The target was an Nlp family transcriptional regulator from Gammaproteobacteria, possibly a single domain of the full protein, and the binder was a 118-residue nanobody (VHH).

Target sequence: MQDRAVTASDASRNQVVAVALAQVGTPYRFGGDTPRGFDCSGLARYAHGAAEIRIPRQTHVQSEHARRVDISRLKPGDLLFFRIDDDKPSHVSIYVGENRFVHAPSSGGHVHVERLDHPYWAPRLLHAGHFFAE

Starting nanobody: QVQLVETGGGLVQPGGSLKLSCAASGSILDFSYNGWYRQAPGKQRELVATMLSDGFIFSEDSVKGRFTISRDNAKNTVYLQMNSLKPEDTAVYYCNAILELDLSERYWGQGTQVTVSS

Predicted structure:
Amino acid sequence: MQDRAVTASDASRNQVVAVALAQVGTPYRFGGDTPRGFDCSGLARYAHGAAEIRIPRQTHVQSEHARRVDISRLKPGDLLFFRIDDDKPSHVSIYVGENRFVHAPSSGGHVHVERLDHPYWAPRLLHAGHFFAE
Amino acid sequence: QVQLVETGGGLVQPGGSLKLSCAASGSILDFSYNGWYRQAPGKQRELVATMLSDGFIFSEDSVKGRFTISRDNAKNTVYLQMNSLKPEDTAVYYCNAILELDLSERYWGQGTQVTVSS
């Protein structure tokens, strides 16, 4: 298989995805943003930090400031914003490709990979966005 | 009480190949996640490649196109085929597995040394 040339944005995206996937199994911790435990936006911020991209700490601020992406054109590293109990974005995950995302889901859970068509998450998806230079 | 044992490490010249094996004492069908990590001297452990139970594969850019993760369910073994090796690939390589029924159940092998000498 022949590799395509990697752009600077593609390299940053791969770094974000690699760092996030390395955290699979790490416990959820409300307010957490280190490998000792993450909440959803903390994982997103931690992973972006490894690529030297600073993003907001809170989910709703991440949602407001991310450059919008058409869900039909997702790329690995894009953030997916979800509602839980209201119409506001209250959960965020990192798209890893092939209709999958990684996230720190909730108390009692662990960082794990989930499918985009998951019956709980699919109807809750509000929009996608990113913080890469593209 | 699952045990993971890595084999296949060694000394190799730049451009050479090695195939690492991670043999599990239990069925690898019980794992939701299999990964290969490496740790070079003085550096943090980093993810190299991972495979989910549903067949999803991710590889870090520095190894993409050169390293391939695979598994053989009948042999309860996960592999890392490493081609076009470079001195910067020198590290201790660890396999990792996470249990399907309890994501807090992580298993690590003891590690196998890979040395790519200039």

The site comprised a largely nonpolar helical face of the target (N14, V17, A18, L21, A22), the following loop (V24 to P27), and nearby strands and loops bearing V96, E98, R100 and H110 to V113. All structures and binding effects below came from computation, not experiment. Numbering runs sequentially along each chain, without an antibody scheme, and mutations always refer to the binder. The starting design was the first lead, and each variant was built on and compared with the current lead.

## Variant 1

F58H and I98L, when placed in the starting design, were predicted to shift binding very unfavorably. F58, in CDR2, had rested against target N14, V17, A18 and L21, and I98, in CDR3, against target V24. The variant could not be placed reliably on the target. A smaller, more polar histidine probably suited the nonpolar helix poorly, although the altered branching at position 98 may also have mattered.

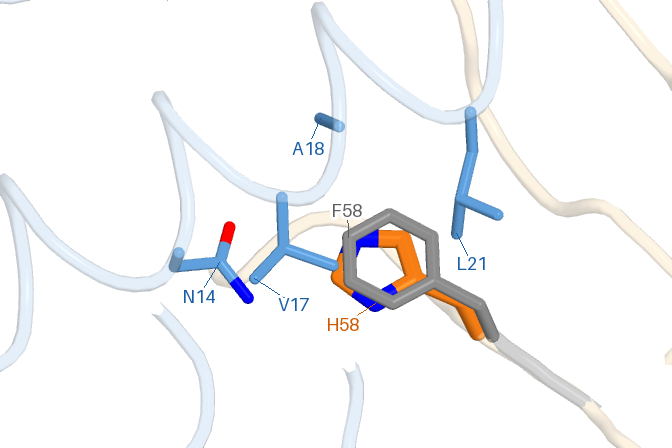
F58H beside target N14, V17, A18 and L21, with the old side chain in gray, the new one in orange and target residues in blue. In every panel, a dashed line is a polar contact in that particular model; the description keeps to bonds found in a majority of the models.

## Variant 2

Predicted binding under F56Y, F58Q, S59T and R106S was severely impaired, and no dependable pose emerged. In CDR2, F56 had lain against target V96, E98 and R100, while S59 only grazed target N14. R106, in CDR3, had hydrogen-bonded to the backbone of target V24. Glutamine made position 58 polar, and serine was probably too short to replace the arginine.

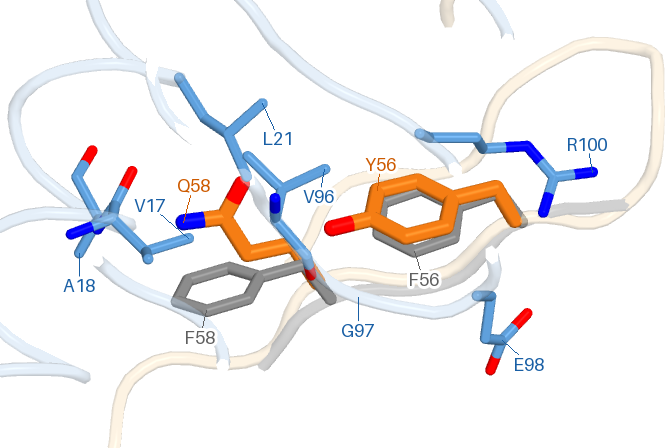
F58Q and F56Y, overlaid on the earlier pose, near target V17, A18, L21, V96, E98 and R100.

## Variant 3

The Y33F, L52Q, D54E and S104N form was predicted to grip the target far less tightly. Its placement was uncertain. In CDR1, Y33F removed the hydroxyl available for a hydrogen bond to the backbone of target L21. In CDR2, L52Q set a polar group where leucine had met target V113, and D54E lengthened the salt-bridge partner of target R100. S104, in CDR3, had touched target H110. These effects could not be separated.

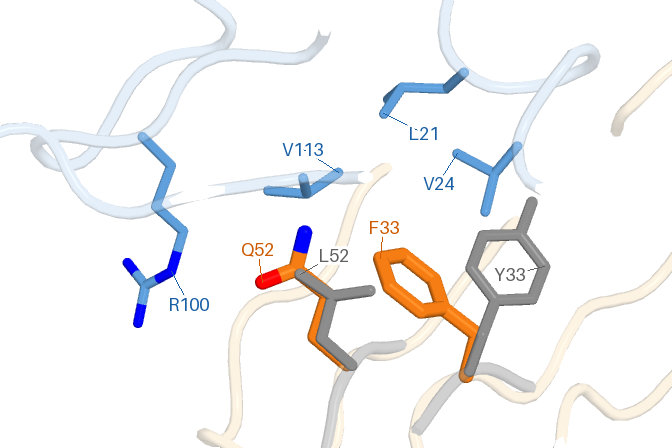
Y33F and L52Q, overlaid on the earlier pose, with target L21, V24, R100 and V113.

## Variant 4

L29V, Y33K, E100L and R106K in the binder greatly weakened predicted binding and left no credible pose. Binder L29 (CDR1) and E100 (CDR3) had made no persistent contact. Y33K replaced the ring beside target V24 with a flexible, charged chain, a more drastic change than R106K, which kept a positive charge near target V24 and G25.

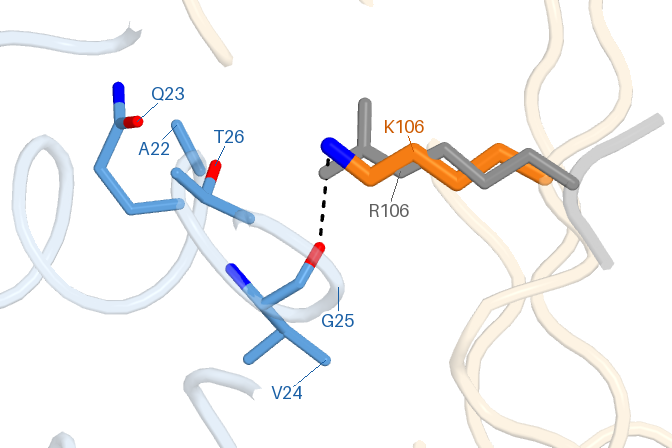
R106K beside the target segment from A22 to T26.

## Variant 5

F58W and R106F, introduced into the current lead, shifted computed binding sharply for the worse, with no well-defined complex. Tryptophan kept position 58 aromatic but may have been too bulky against the target helix. Phenylalanine at position 106 could not donate a side-chain hydrogen bond to the backbone of target V24, an equally plausible cause.

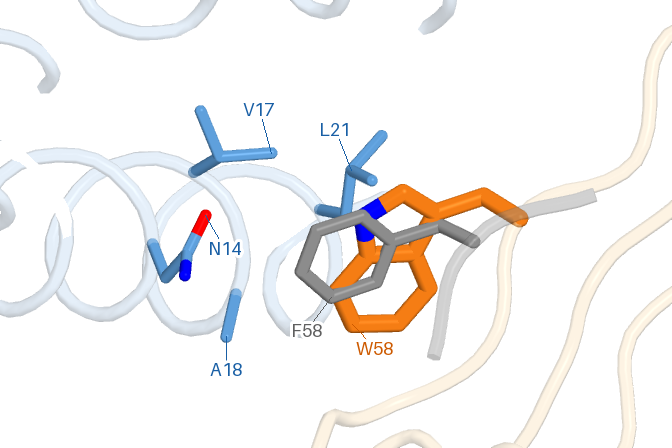
F58W with target N14, V17, A18 and L21.

## Variant 6

Predicted binding under I28N, F56W, L103P and R106K was improved. W56 retained the contacts with target V96, E98 and R100, reached target L21, and added a hydrogen bond to target E98, consistent with a larger ring carrying an NH donor. K106 hydrogen-bonded to the backbone of both target A22 and V24.

In CDR3, P103 kept the contact with target H110 but not H112, while binder F58 lost touch with target N14. Position 28, in CDR1, stayed off the interface. W56 and K106 offered the likeliest explanations for the gain, though neither was isolated. This variant became the current lead, carrying all four mutations forward.

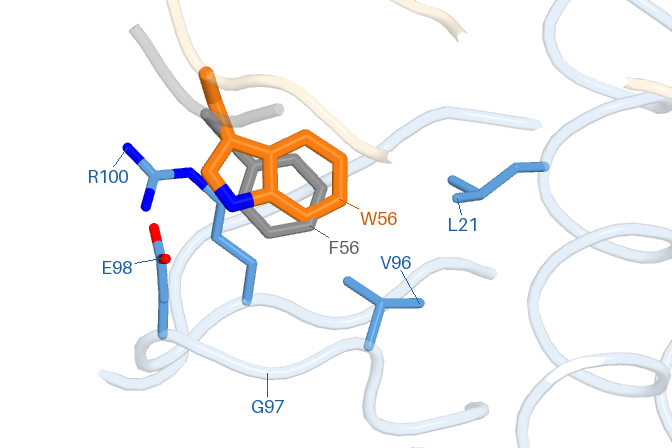
F56W among target L21, V96, G97, E98 and R100.

## Variant 7

The W56Y and K106S form was expected to hold the target much less tightly, and its position was unresolved. Tyrosine offered a smaller ring and a differently placed donor for target E98. Serine probably could not reach the backbone of target A22 and V24. The same two residues had appeared together in variant 2, so their individual costs remained unknown.

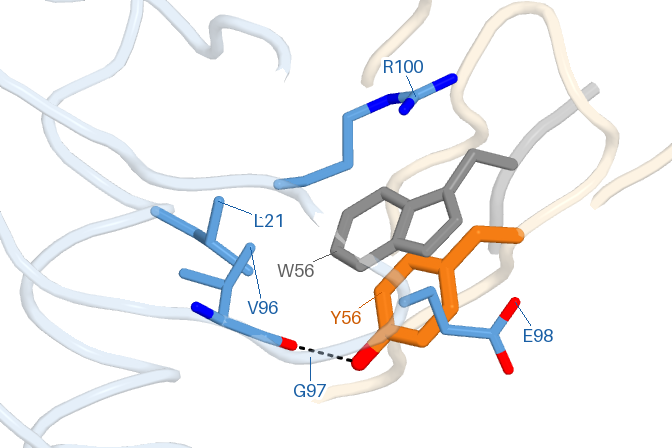
W56Y near target L21, V96, E98 and R100.

## Variant 8

D54A, F58P, I98P and S104Q in the binder substantially weakened modelled binding, leaving no trustworthy pose. Alanine removed the charge paired with target R100. The prolines replaced side chains that had covered target V17, A18, L21 and V24, and may have distorted the binder's strands. Binder S104 had only brushed target G25 in this lead.

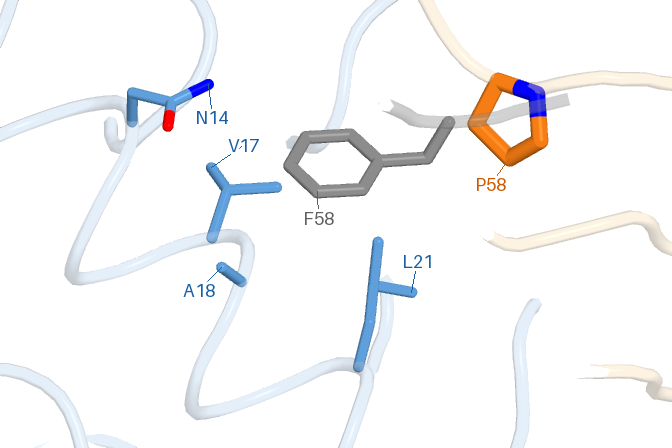
F58P, overlaid on the earlier pose, beside target N14, V17, A18 and L21.

## Variant 9

N34T and E100L, when placed in the current lead, left predicted binding about where it was. Neither binder position, in CDR1 and CDR3 respectively, engaged the target consistently before or after, which probably explained the tolerance. This also made E100L an unlikely cause of the loss in variant 4. Neither mutation was retained.

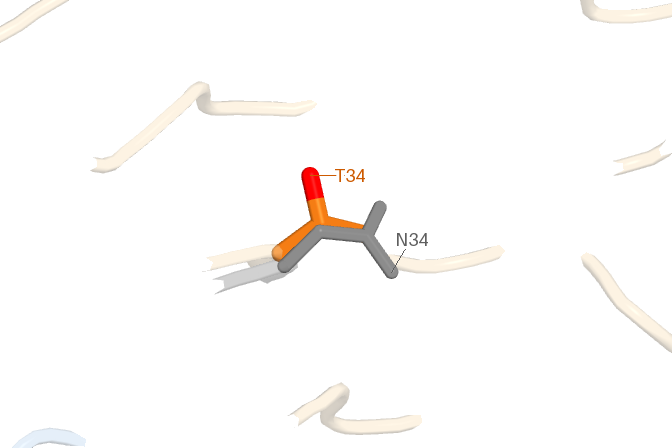
N34T, with no target residue close enough to be drawn.

## Variant 10

Computed binding under Y33W, L52N, D54Q and S104T was heavily impaired, and no convincing arrangement was found. Asparagine was a polar replacement for the leucine against target V113, and neutral glutamine could not form the salt bridge to target R100. Tryptophan added bulk beside target L21 and V24, whereas S104T altered only a marginal contact.

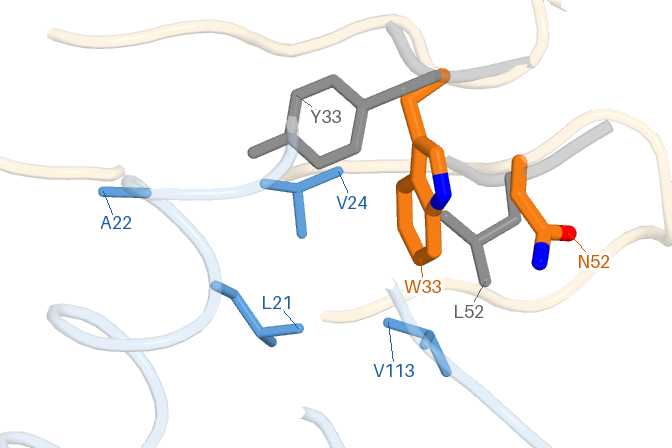
Y33W and L52N, overlaid on the earlier pose, with target L21, A22, V24 and V113.

## Variant 11

The Y33T, D54L, W56F and F58M form was predicted to bind far less tightly and had no settled pose. The mutations removed the tyrosine near target L21, the charge facing target R100, the donor to target E98 and the flat ring on the target helix. Phenylalanine at position 56 had supported a pose in the starting design, so that reversion alone seemed an insufficient explanation.

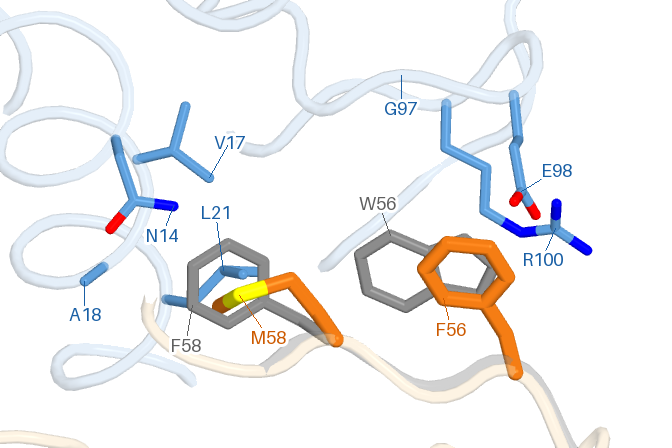
W56F and F58M, overlaid on the earlier pose, near target V17, A18, L21, E98 and R100.

## Variant 12

Y33Q, L52K, F58I and S104L in the binder strongly weakened predicted binding, with no reliable placement. Lysine brought a charge to the nonpolar contact with target V113, and isoleucine, although hydrophobic, lacked phenylalanine's broad face for target V17, A18 and L21. The changes near target V24 (Y33Q) and G25 (S104L) may have contributed.

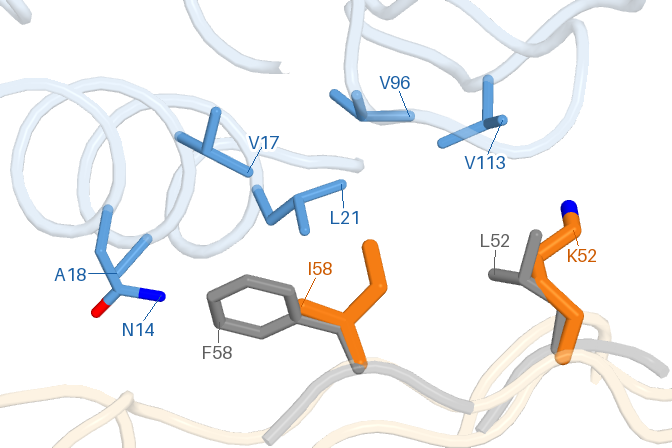
F58I and L52K, overlaid on the earlier pose, with target V17, A18, L21, V96 and V113.

## Variant 13

L29V, Y33K, I57K and P103L, introduced into the current lead, shifted predicted binding very unfavorably. Here a pose was still obtained. K33 touched target V24 but lost the hydrogen bond to the L21 backbone, L103 maintained contact with target H110, and binder positions 29 and 57 (CDR2) remained uninvolved. A charge beside nonpolar target residues may have been costly, as Y33K also featured in variant 4, but L29V accompanied it both times.

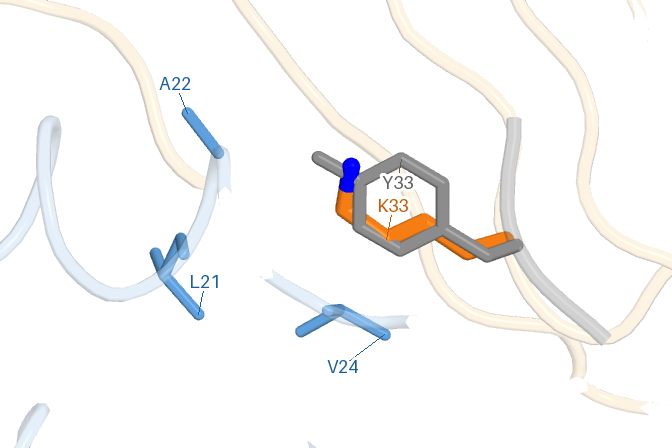
Y33K beside target L21, A22 and V24.

## Variant 14

Modelled binding under Y33W, I98S, P103L and K106E was greatly impaired, and the pose became indeterminate. Glutamate could not donate the hydrogen bonds that lysine had made to target A22 and V24, and would probably be repelled by their backbone carbonyls. Y33W and I98S also reshaped the surface meeting target V24. P103L restored the original residue near target H110.

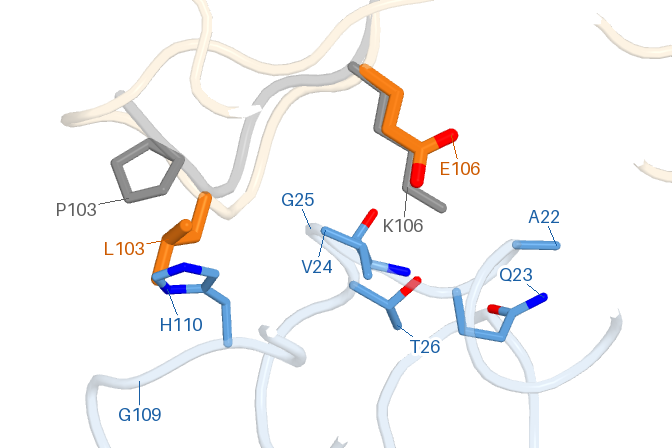
K106E and P103L, overlaid on the earlier pose, near target A22, V24, G25 and H110.

## Variant 15

The F58V and P103T form was predicted to grip the target much more weakly and could not be positioned with confidence. Valine was probably too small to cover target V17, A18 and L21. Position 103, beside target H110, had accommodated both leucine and proline, making F58V the stronger suspect, though threonine's polarity could not be excluded.

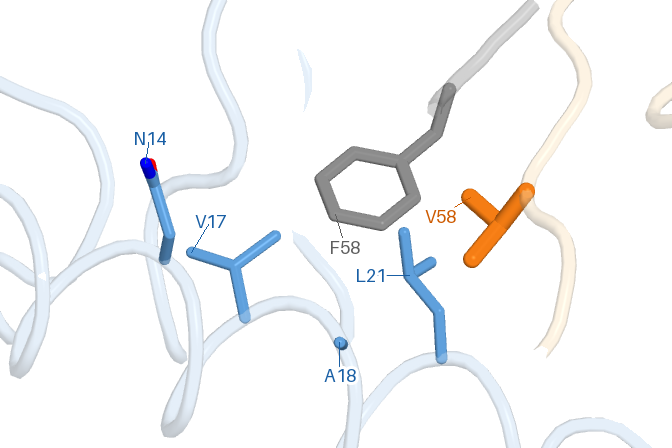
F58V with target N14, V17, A18 and L21.

## Variant 16

Y33L and P103I in the binder left predicted binding essentially as it was. L33 still met target V24, and I103 still met target H110. The hydrogen bond to the backbone of target L21 disappeared, as did the contact of framework L47 with that residue. The tyrosine's hydrogen bond therefore appeared dispensable, and its loss alone was unlikely to explain variant 13. The current lead was unchanged.

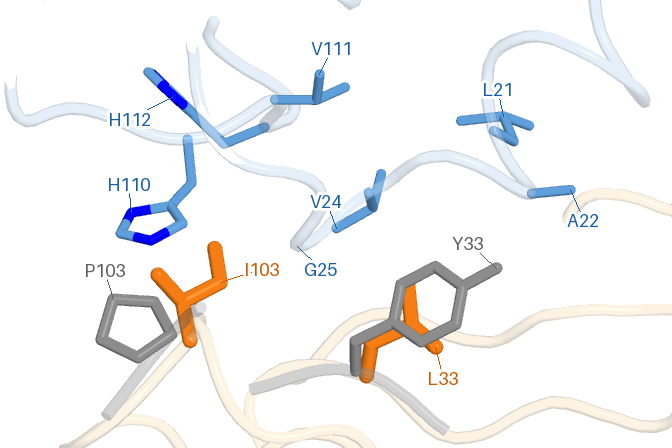
P103I and Y33L near target L21, V24, H110 and H112.

## Variant 17

S32E and Y33A, when placed in the current lead, were predicted to shift binding very favorably. In CDR1, S32 had made no lasting contact, whereas the longer E32 lay against target H110 and hydrogen-bonded to it, a suitable pairing of carboxylate and imidazole. A33 gave up the hydrogen bond to target L21 and only skimmed target V24.

Elsewhere, framework E60 gained a hydrogen bond to target N14 while D61 lost one, binder S104 met target P27, and binder I98 left target V24. Removing the tyrosine may have let the binder settle differently, but neither mutation was tested alone. Both were retained.

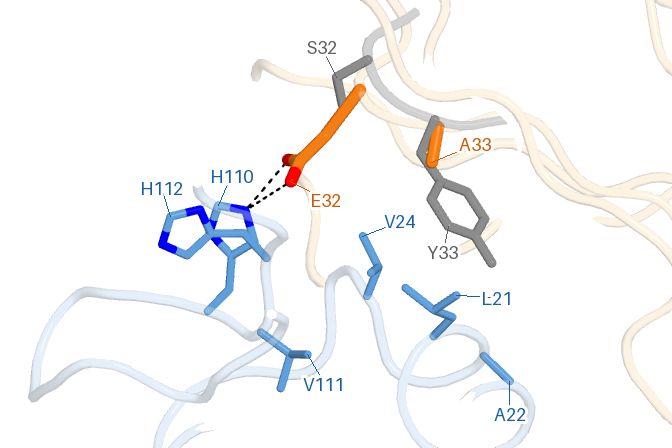
S32E and Y33A with target L21, V24, H110 and H112.

## The resulting design

Variant 17 was the best design overall, with a confidently modelled interface and much better predicted binding than the start. It carried I28N, S32E, Y33A, F56W, L103P and R106K.

Final sequence: QVQLVETGGGLVQPGGSLKLSCAASGSNLDFEANGWYRQAPGKQRELVATMLSDGWIFSEDSVKGRFTISRDNAKNTVYLQMNSLKPEDTAVYYCNAILELDPSEKYWGQGTQVTVSS

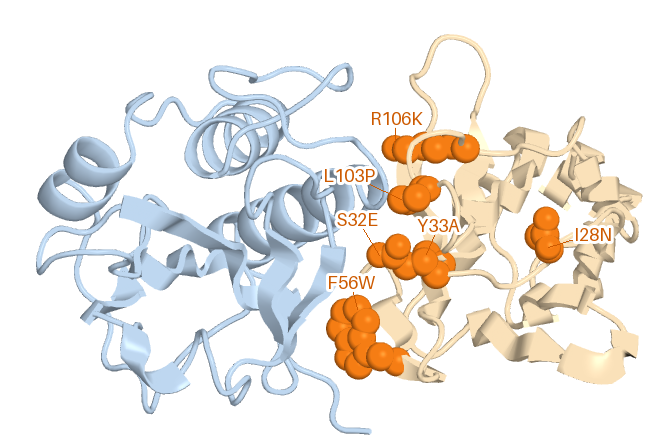
The final complex, with the target in pale blue, the binder in pale orange and side chains differing from the start as orange spheres.

The predictions favored an interface centered on CDR2: phenylalanine at binder position 58 over target V17, A18 and L21, tryptophan at 56 spanning target L21, V96, E98 and R100, leucine at 52 against target V113, and aspartate at 54 paired with target R100. Around this core, they favored glutamate at 32 for target H110 together with alanine at 33, and a long, positive donor at 106, where lysine finally touched target G25 and hydrogen-bonded to T26. Position 103 accepted several nonpolar residues. Framework Y37 and L47 met target A22 and A18, while E60 and D61 bonded to target N14.

The predictions disfavored replacing F58 or D54, polar residues at 52, lysine or tryptophan at 33, and serine, phenylalanine or glutamate at 106. Each of these changes came with other mutations, so these cautions were inferred from recurring patterns and chemistry.